The target is NLP1-9 GAF domain-containing protein, from Planctomycetota.

Target sequence: MDSAKMLSTMEGICNQHGWHLGVFYLLEDDRLNCAGQETCIKNPHLRAYQEECKKYKFKKGVGVPGRVWQNQNYEWVNNVQNLDVSEYPRAAPAKTMGIKASLGVPYKQDGNFMGVMEFFNINKVECDSAMVQDIMKKCGG
Starting nanobody, numbered sequentially along the chain: QVQLQESGGGLVQAGGSLRLSCAASGSIFSDYSMGWYRQAPGKQREFVAISFDGFRYEAGSVKGRFTISRDNAKNTVYLQMNSLEPEDTAVYYCNVFQSKRDYWGQGTQVTVSA

In silico complex, binder last:
Amino acid sequence: MDSAKMLSTMEGICNQHGWHLGVFYLLEDDRLNCAGQETCIKNPHLRAYQEECKKYKFKKGVGVPGRVWQNQNYEWVNNVQNLDVSEYPRAAPAKTMGIKASLGVPYKQDGNFMGVMEFFNINKVECDSAMVQDIMKKCGG
Amino acid sequence: QVQLQESGGGLVQAGGSLRLSCAASGSIFSDYSMGWYRQAPGKQREFVAISFDGFRYEAGSVKGRFTISRDNAKNTVYLQMNSLEPEDTAVYYCNVFQSKRDYWGQGTQVTVSA
Repeated sequence: MDSAKMLSTMEGICNQHGWHLGVFYLLEDDRLNCAGQETCIKNPHLRAYQEECKKYKFKKGVGVPGRVWQNQNYEWVNNVQNLDVSEYPRAAPAKTMGIKASLGVPYKQDGNFMGVMEFFNINKVECDSAMVQDIMKKCGG
Repeated sequence: QVQLQESGGGLVQAGGSLRLSCAASGSIFSDYSMGWYRQAPGKQREFVAISFDGFRYEAGSVKGRFTISRDNAKNTVYLQMNSLEPEDTAVYYCNVFQSKRDYWGQGTQVTVSA
């Protein structure tokens, strides 16, 4: 995977659409893993949530990253604090750090699925289909 | 360039306490975080704590035992480490995150004997 291109894509999306944090879950064997080197942090306090994300390795179908991987399609959550731990394993740190809106999208390079790009906002954000389609296209969809 | 100087490490018995300090100098802007990471031999660097403005967060593995604090006037961050355990033995690194870039100190050794 071209990590520099992936990070540039993430930063561009965060800047264009006002996301406060972007993280990438790389597909490694049978898990999605966040190593932390491919992140975009607009609000410095969200470094804590990015660091907590490194603790989670998602199986296919588990959490937003796992469901995006399984479905090969985006998942938008207006406010993750309305989800329980069975739906959102990161619920506790998300509440602590004030994470509300979340968007997960499949990320592809040259037609190959590489992992899941996630975007977060500390405000509740309603799903905007035009925004989602733009982000999906930029992520190789 | 940001330069970071850690201090306060050393050898301590289990159950003891240490206080780490880190002073930042150089090209410091208004919106930056300071934090602590640690690296035990043969392991990857692990997040310990972060301070940004009035926000503070300690990792779950040290929560309740370690407390981060910050003196913005001195660009200095502290890590109060209480109830130390042998598993806390590591090199502790000061971190500044500013303008999308991480800056690191050289580290200070903390060794906790049984």

Every structure and every binding change below is computed, not measured: the changes reflect how a structure prediction model rates the interface of each variant.

### Design 1: positions 52 and 57

The edits are F to L at position 52 and Y to N at position 57, both in the nanobody's CDR2. Together they are computed to be strongly unfavorable, so the working design remains the starting sequence. There, binder F52 lies against target P44 and H45, while binder Y57 touches A48, E52, T96 and M97 and hydrogen-bonds to E52. The model can't place the variant with confidence, so its new contacts can't be read. A likely reason is that both edits give up an aromatic ring, but the pair doesn't show which loss matters more.

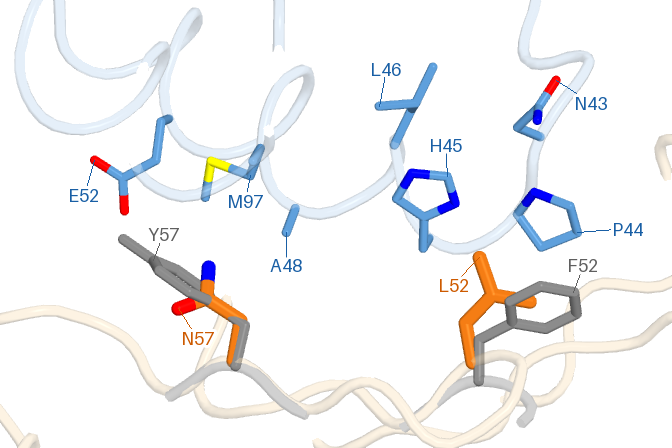
Close-up of the Y57N and F52L edits laid onto the earlier design's pose, with the old side chains in gray, the new ones in orange and target residues including P44, H45, A48, E52 and M97 in blue. The close-ups each come from a single predicted structure, whose polar contacts are dashed; the discussion ignores those that don't recur across predictions.

### Design 2: positions 55 and 59

Here the edits are F to Y at position 55 and A to V at position 59, again in CDR2. The pair is computed to be unfavorable, by a plain margin rather than a large one, and the working design is unchanged. Binder F55 rests on target H45, and binder A59 only grazes K55. Neither new side chain has a trustworthy position in the model. Tyrosine adds a polar hydroxyl to the ring and valine adds bulk; either could plausibly disturb the fit, and nothing here separates them.

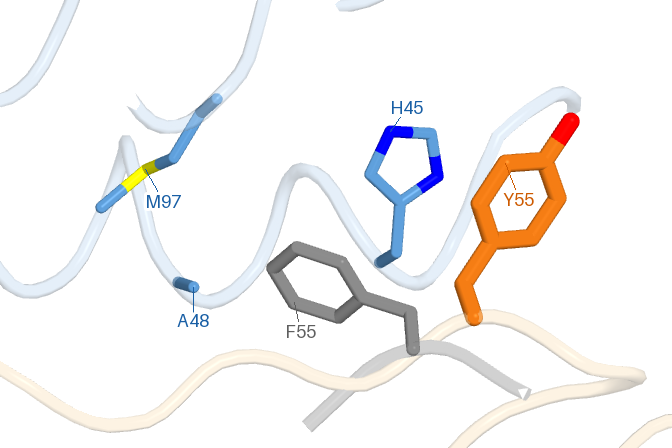
Close-up of the F55Y edit, with target residues H45, A48 and M97 drawn.

### Design 3: positions 52 and 102

F to L at position 52 returns, now joined by D to E at position 102 in CDR3. This combination is computed to be strongly unfavorable, and the working design stays put. Binder F52 covers target P44 and H45, as before, and binder D102 forms a salt bridge with target R47. The variant has no dependable pose. Glutamate keeps the negative charge of aspartate but is one carbon longer, so a length mismatch at the salt bridge is a reasonable guess, as is the lost ring at 52. The two need to be tested apart.

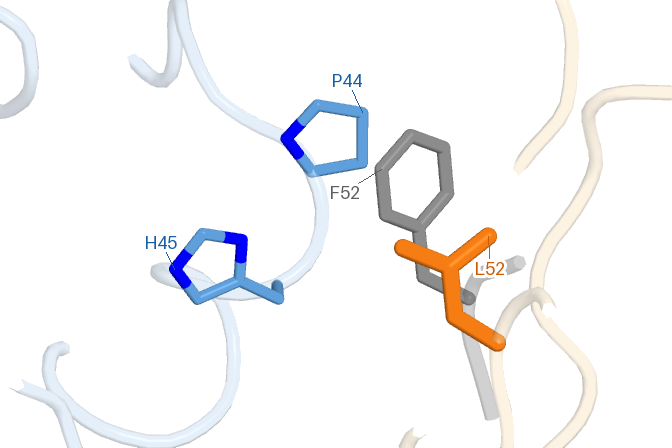
Close-up of the F52L edit, with target residues P44 and H45 drawn.

### Design 4: position 55

The single edit is F to Q at position 55. It is computed to be strongly unfavorable, so F55 stays in the working design. Phenylalanine sets a flat, greasy ring against target H45; glutamine offers a polar amide instead, and the model no longer settles on a reliable arrangement. Since nothing else changes, the result belongs to this position alone. The probable reason is the loss of the hydrophobic aromatic surface.

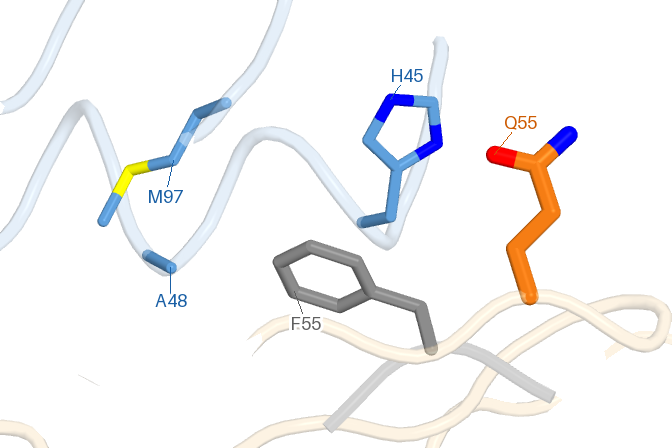
Close-up of the F55Q edit, with target residues H45, A48 and M97 drawn.

### Design 5: position 102

This is D to E at position 102, by itself. Even alone, the edit is computed to be strongly unfavorable, and the working design keeps D102. Aspartate's salt bridge with target R47 is the contact at stake, and the variant's pose is too uncertain to say whether glutamate re-forms it. Charge is conserved, so the extra length is the likeliest problem. This also bears on design 3: D to E is enough by itself to cause a large predicted loss, which leaves the effect of leucine at 52 unresolved.

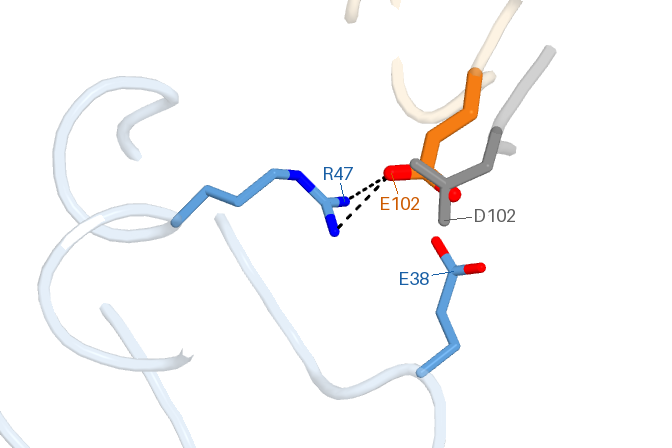
Close-up of the D102E edit, with target residues E38 and R47 drawn.

### Design 6: positions 52 and 100

The edits are F to Y at position 52 in CDR2 and K to N at position 100 in CDR3. As a pair they are computed to be favorable, and both are carried forward. Binder Y52 keeps the contacts with target P44 and H45 that phenylalanine had. At position 100, the old lysine sat near target K42, like charge beside like charge; the new asparagine's side chain hydrogen-bonds to the backbone of target I41. Binder D31 also gains contact with P44. Removing the charge clash while adding a hydrogen bond is a sensible explanation, though the tyrosine may contribute too.

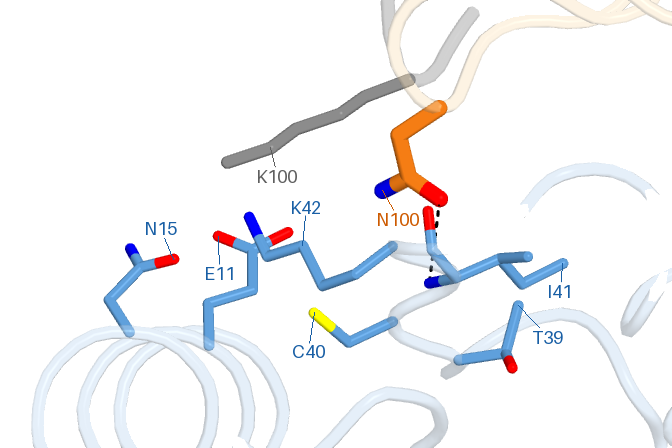
Close-up of the K100N edit, with target residues including C40, I41 and K42 drawn.

### Design 7: positions 52 and 102

Now Y to E at position 52 is paired with D to Q at position 102. The two are computed to be strongly unfavorable, and the working design holds on to Y52 and D102. Tyrosine's ring lies over target P44 and H45, and D102 is the salt-bridge partner of target R47. Glutamate has no ring, and glutamine has no charge with which to answer the arginine. Those losses probably explain the result, but the model gives no firm pose and the pair can't be divided.

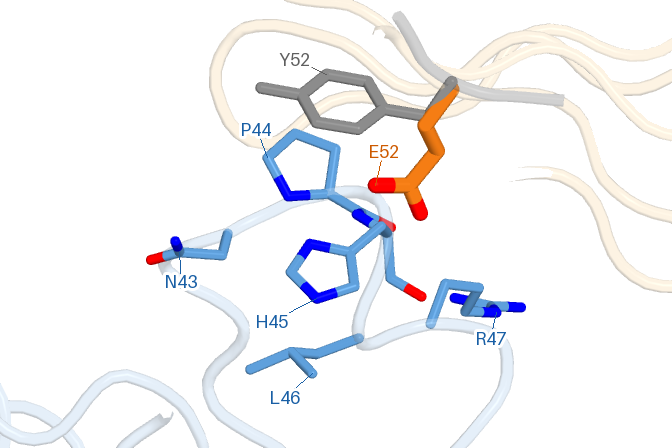
Close-up of the Y52E edit laid onto the earlier design's pose, with target residues including P44, H45 and R47 drawn.

### Design 8: position 57

The only edit is Y to L at position 57. It is computed to be strongly unfavorable, so Y57 remains. In the working design this tyrosine touches target A48, E52, T96 and M97, spanning two parts of the helical surface, and hydrogen-bonds to E52. Leucine is still hydrophobic, but it has neither the ring nor a group that can hydrogen-bond, and no confident arrangement survives the swap. The inference is that grease alone isn't sufficient here.

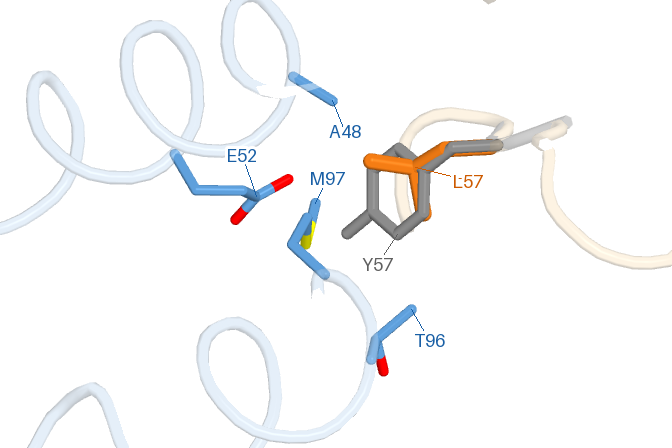
Close-up of the Y57L edit laid onto the earlier design's pose, with target residues A48, E52, T96 and M97 drawn.

### Design 9: position 99

S to N at position 99, in CDR3, is computed to be neutral: the prediction is about the same as before, and the working design keeps serine. Neither the old serine nor the new asparagine holds a steady contact with the target. A swap between two small-to-medium polar residues away from the interface would be expected to change little.

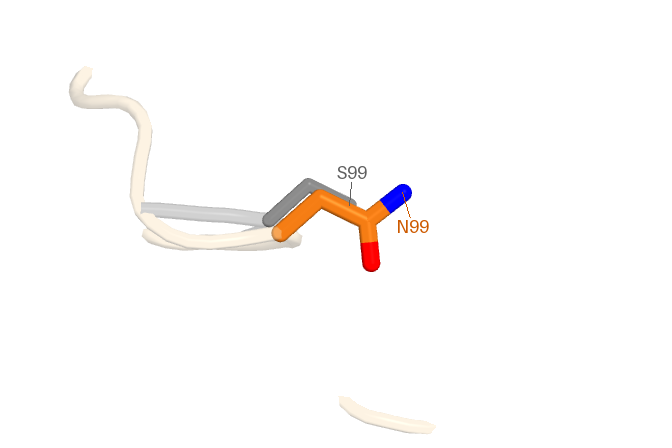
Close-up of the S99N edit, where no target residue is close enough to be drawn.

### Design 10: position 97

The edit is F to L at position 97 in CDR3. It is computed to be favorable, and L97 joins the working design. In the design it replaces, binder F97 touches target I41 and P44. Leucine keeps both and also reaches R47, whose aliphatic stem can accept hydrophobic contact. A smaller, flexible aliphatic side chain may simply fit this spot better than a bulky ring, in contrast to the aromatic positions in CDR2.

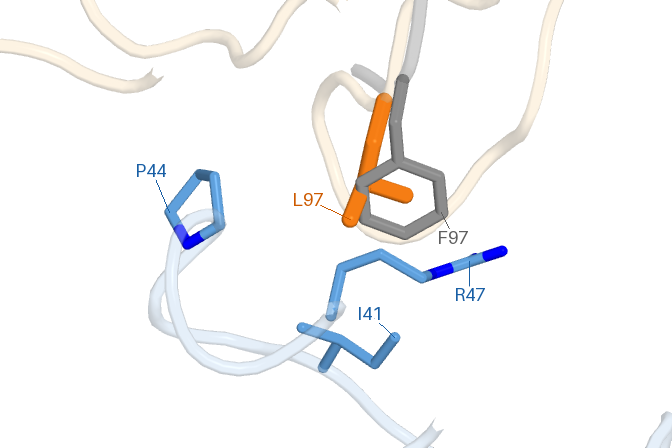
Close-up of the F97L edit, with target residues I41, P44 and R47 drawn.

### Design 11: positions 57 and 97

Y to R at position 57 comes with L to I at position 97. The combination is computed to be strongly unfavorable, and neither edit is kept. Arginine at 57 could in principle attract target E52 by charge, yet it lacks the tyrosine's aromatic ring. Isoleucine is as greasy as leucine but branches closer to the backbone, so its shape differs against I41, P44 and R47. With the pose unreliable, the lost ring at 57 is a plausible cause, but the share due to isoleucine is unknown.

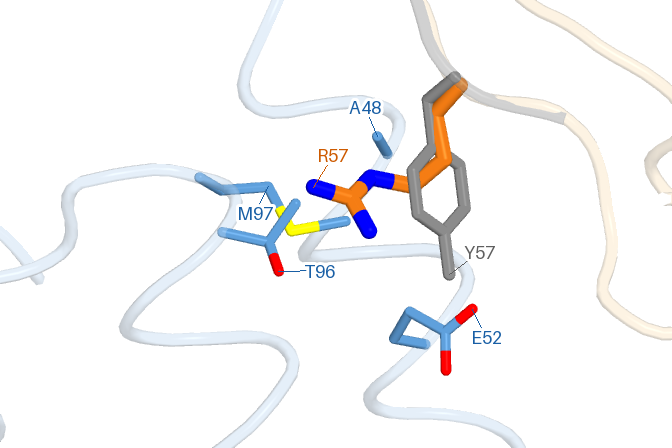
Close-up of the Y57R edit laid onto the earlier design's pose, with target residues A48, E52, T96 and M97 drawn.

### Design 12: positions 52 and 100

This design takes Y to H at position 52 and N to F at position 100. Together they are computed to be plainly unfavorable, and the working design is unchanged. Binder H52 still covers target P44 and H45, and its side chain even gains a hydrogen bond to the backbone of H45. At position 100, asparagine's contact with C40 and its hydrogen bond to the I41 backbone disappear, and phenylalanine leans on I41 and K42 instead. The lost polar contact at 100 is the likelier reason, though the histidine isn't cleared.

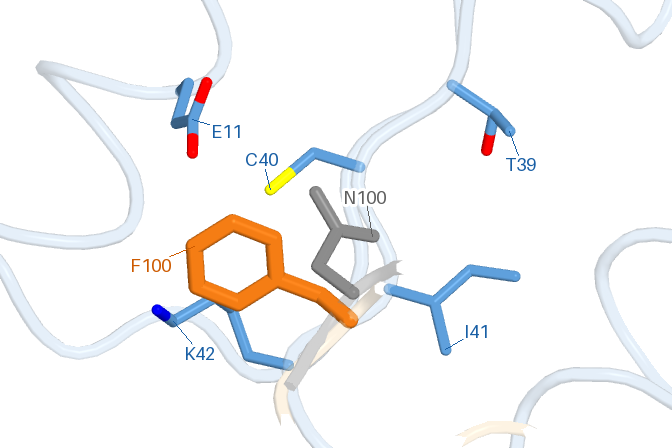
Close-up of the N100F edit, with target residues including C40, I41 and K42 drawn.

### Design 13: positions 28 and 33

Both edits are in CDR1: I to L at position 28 and S to A at position 33. The pair is computed to be favorable, and both are carried forward. The contacts don't explain why. Position 28 has no steady contact with the target in either version, and position 33 only brushes target P44 before and after. An indirect effect on the loop is possible, but that is a guess, and the two edits aren't separated.

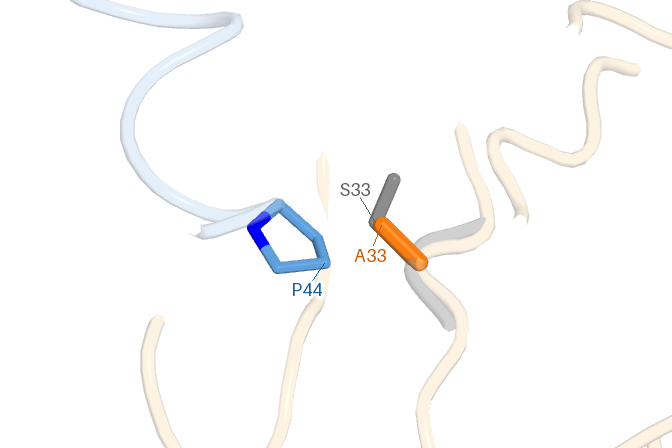
Close-up of the S33A edit, with target residue P44 drawn.

### Design 14: position 100

N to K at position 100 puts the starting residue back into the current background. It is computed to be plainly unfavorable, so N100 stays. The asparagine's contact with target C40 and its hydrogen bond to the I41 backbone are gone, and lysine makes only slight contact with N15 and I41. Elsewhere, binder F47 picks up A48 while F55 lets go of it. A positive charge near target K42 is a likely cost. As a single edit, this supports asparagine as a real contributor to the predicted gain in design 6.

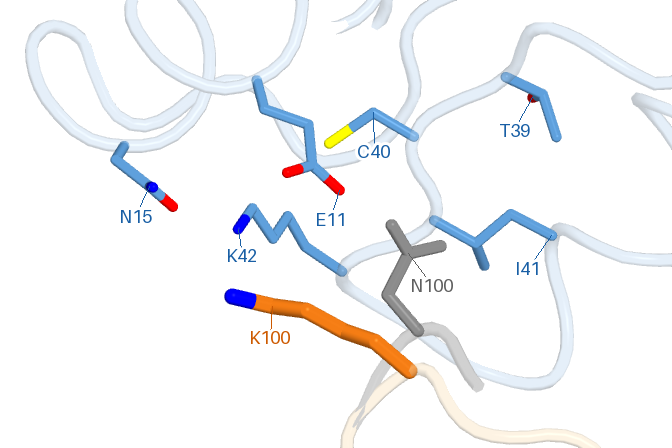
Close-up of the N100K edit, with target residues including N15, C40, I41 and K42 drawn.

### Design 15: position 97

L to R at position 97 is computed to be strongly unfavorable, and L97 is retained. Leucine's contacts are with target I41, P44 and R47. Arginine swaps that hydrophobic surface for a positive charge close to R47, which is itself positive, and the model loses a confident pose. Like-charge repulsion plus the lost greasy contact is the natural inference.

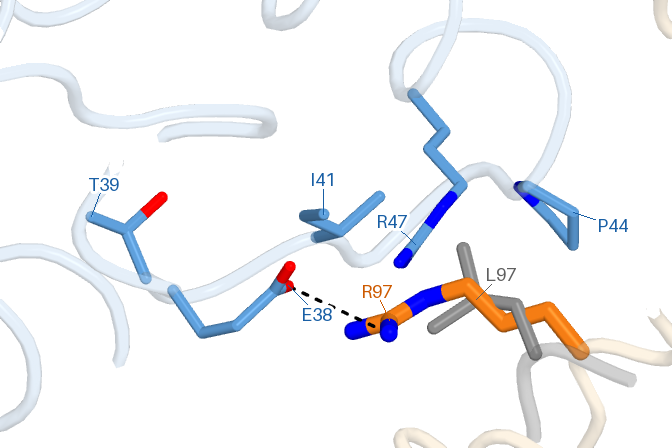
Close-up of the L97R edit, with target residues including I41, P44 and R47 drawn.

### Design 16: positions 52 and 55

The edits are Y to K at position 52 and F to Y at position 55. Together they are computed to be strongly unfavorable, and the working design stands. Binder K52 still touches target P44 but loses H45. Binder Y55 keeps H45 but loses A48 and M97, both of which F55 reaches in the working design. Binder D31 gains P44, which evidently doesn't compensate. The shrinking hydrophobic and aromatic contact fits the result, without telling us which edit costs more.

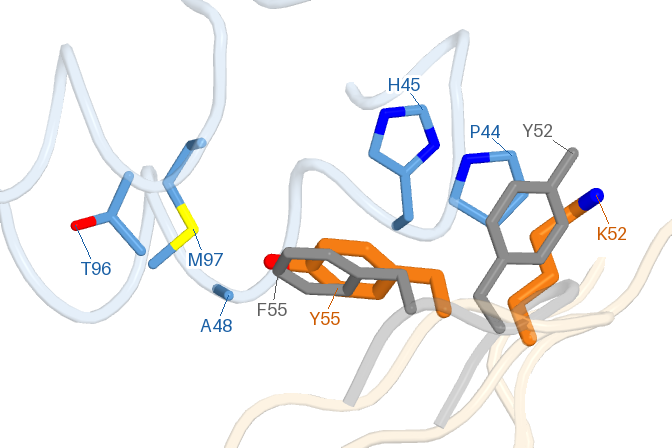
Close-up of the F55Y and Y52K edits, with target residues P44, H45, A48, T96 and M97 drawn.

### The final design

The best design overall is the one reached at design 13, carrying F52Y, K100N, F97L, I28L and S33A. Against the starting nanobody it is computed to be strongly favorable, with moderate confidence in the predicted interface.

Final sequence: QVQLQESGGGLVQAGGSLRLSCAASGSLFSDYAMGWYRQAPGKQREFVAISYDGFRYEAGSVKGRFTISRDNAKNTVYLQMNSLEPEDTAVYYCNVLQSNRDYWGQGTQVTVSA

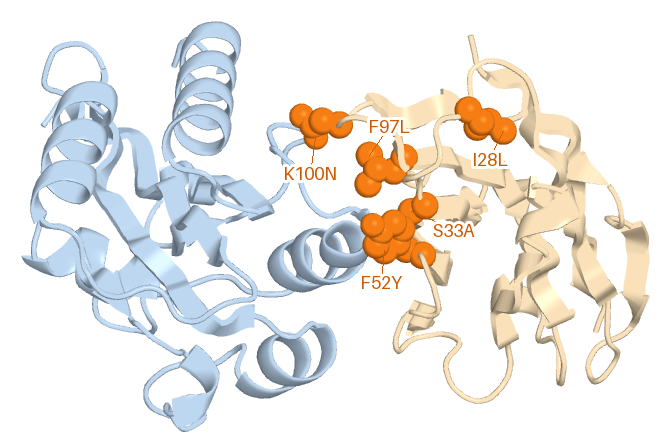
The whole final complex, with the target in pale blue, the nanobody in pale orange and the side chains that differ from the start as orange spheres.

### What this target wants from a binder

The predictions favor an aromatic CDR2 over the target's helical surface. Position 57 is best left as tyrosine, which combines a ring with a hydrogen bond to E52; leucine fails alone, and asparagine and arginine fail in pairs. Position 55 favors phenylalanine near H45, A48 and M97: glutamine is clearly poor, while tyrosine has only been seen in losing pairs. Position 52 suits phenylalanine or tyrosine against P44 and H45, but every edit there came with another, so the case against leucine, glutamate, histidine and lysine is suggestive only.

In CDR3, position 102 calls for aspartate facing R47, and even glutamate is predicted to cost a lot. Position 97 prefers leucine, tolerates phenylalanine less well and should not carry a positive charge; isoleucine is unsettled. Position 100 favors asparagine, which hydrogen-bonds to the I41 backbone, over lysine near K42. Position 99 looks free to vary between serine and asparagine, and the CDR1 pair is worth keeping even though its contacts don't say why.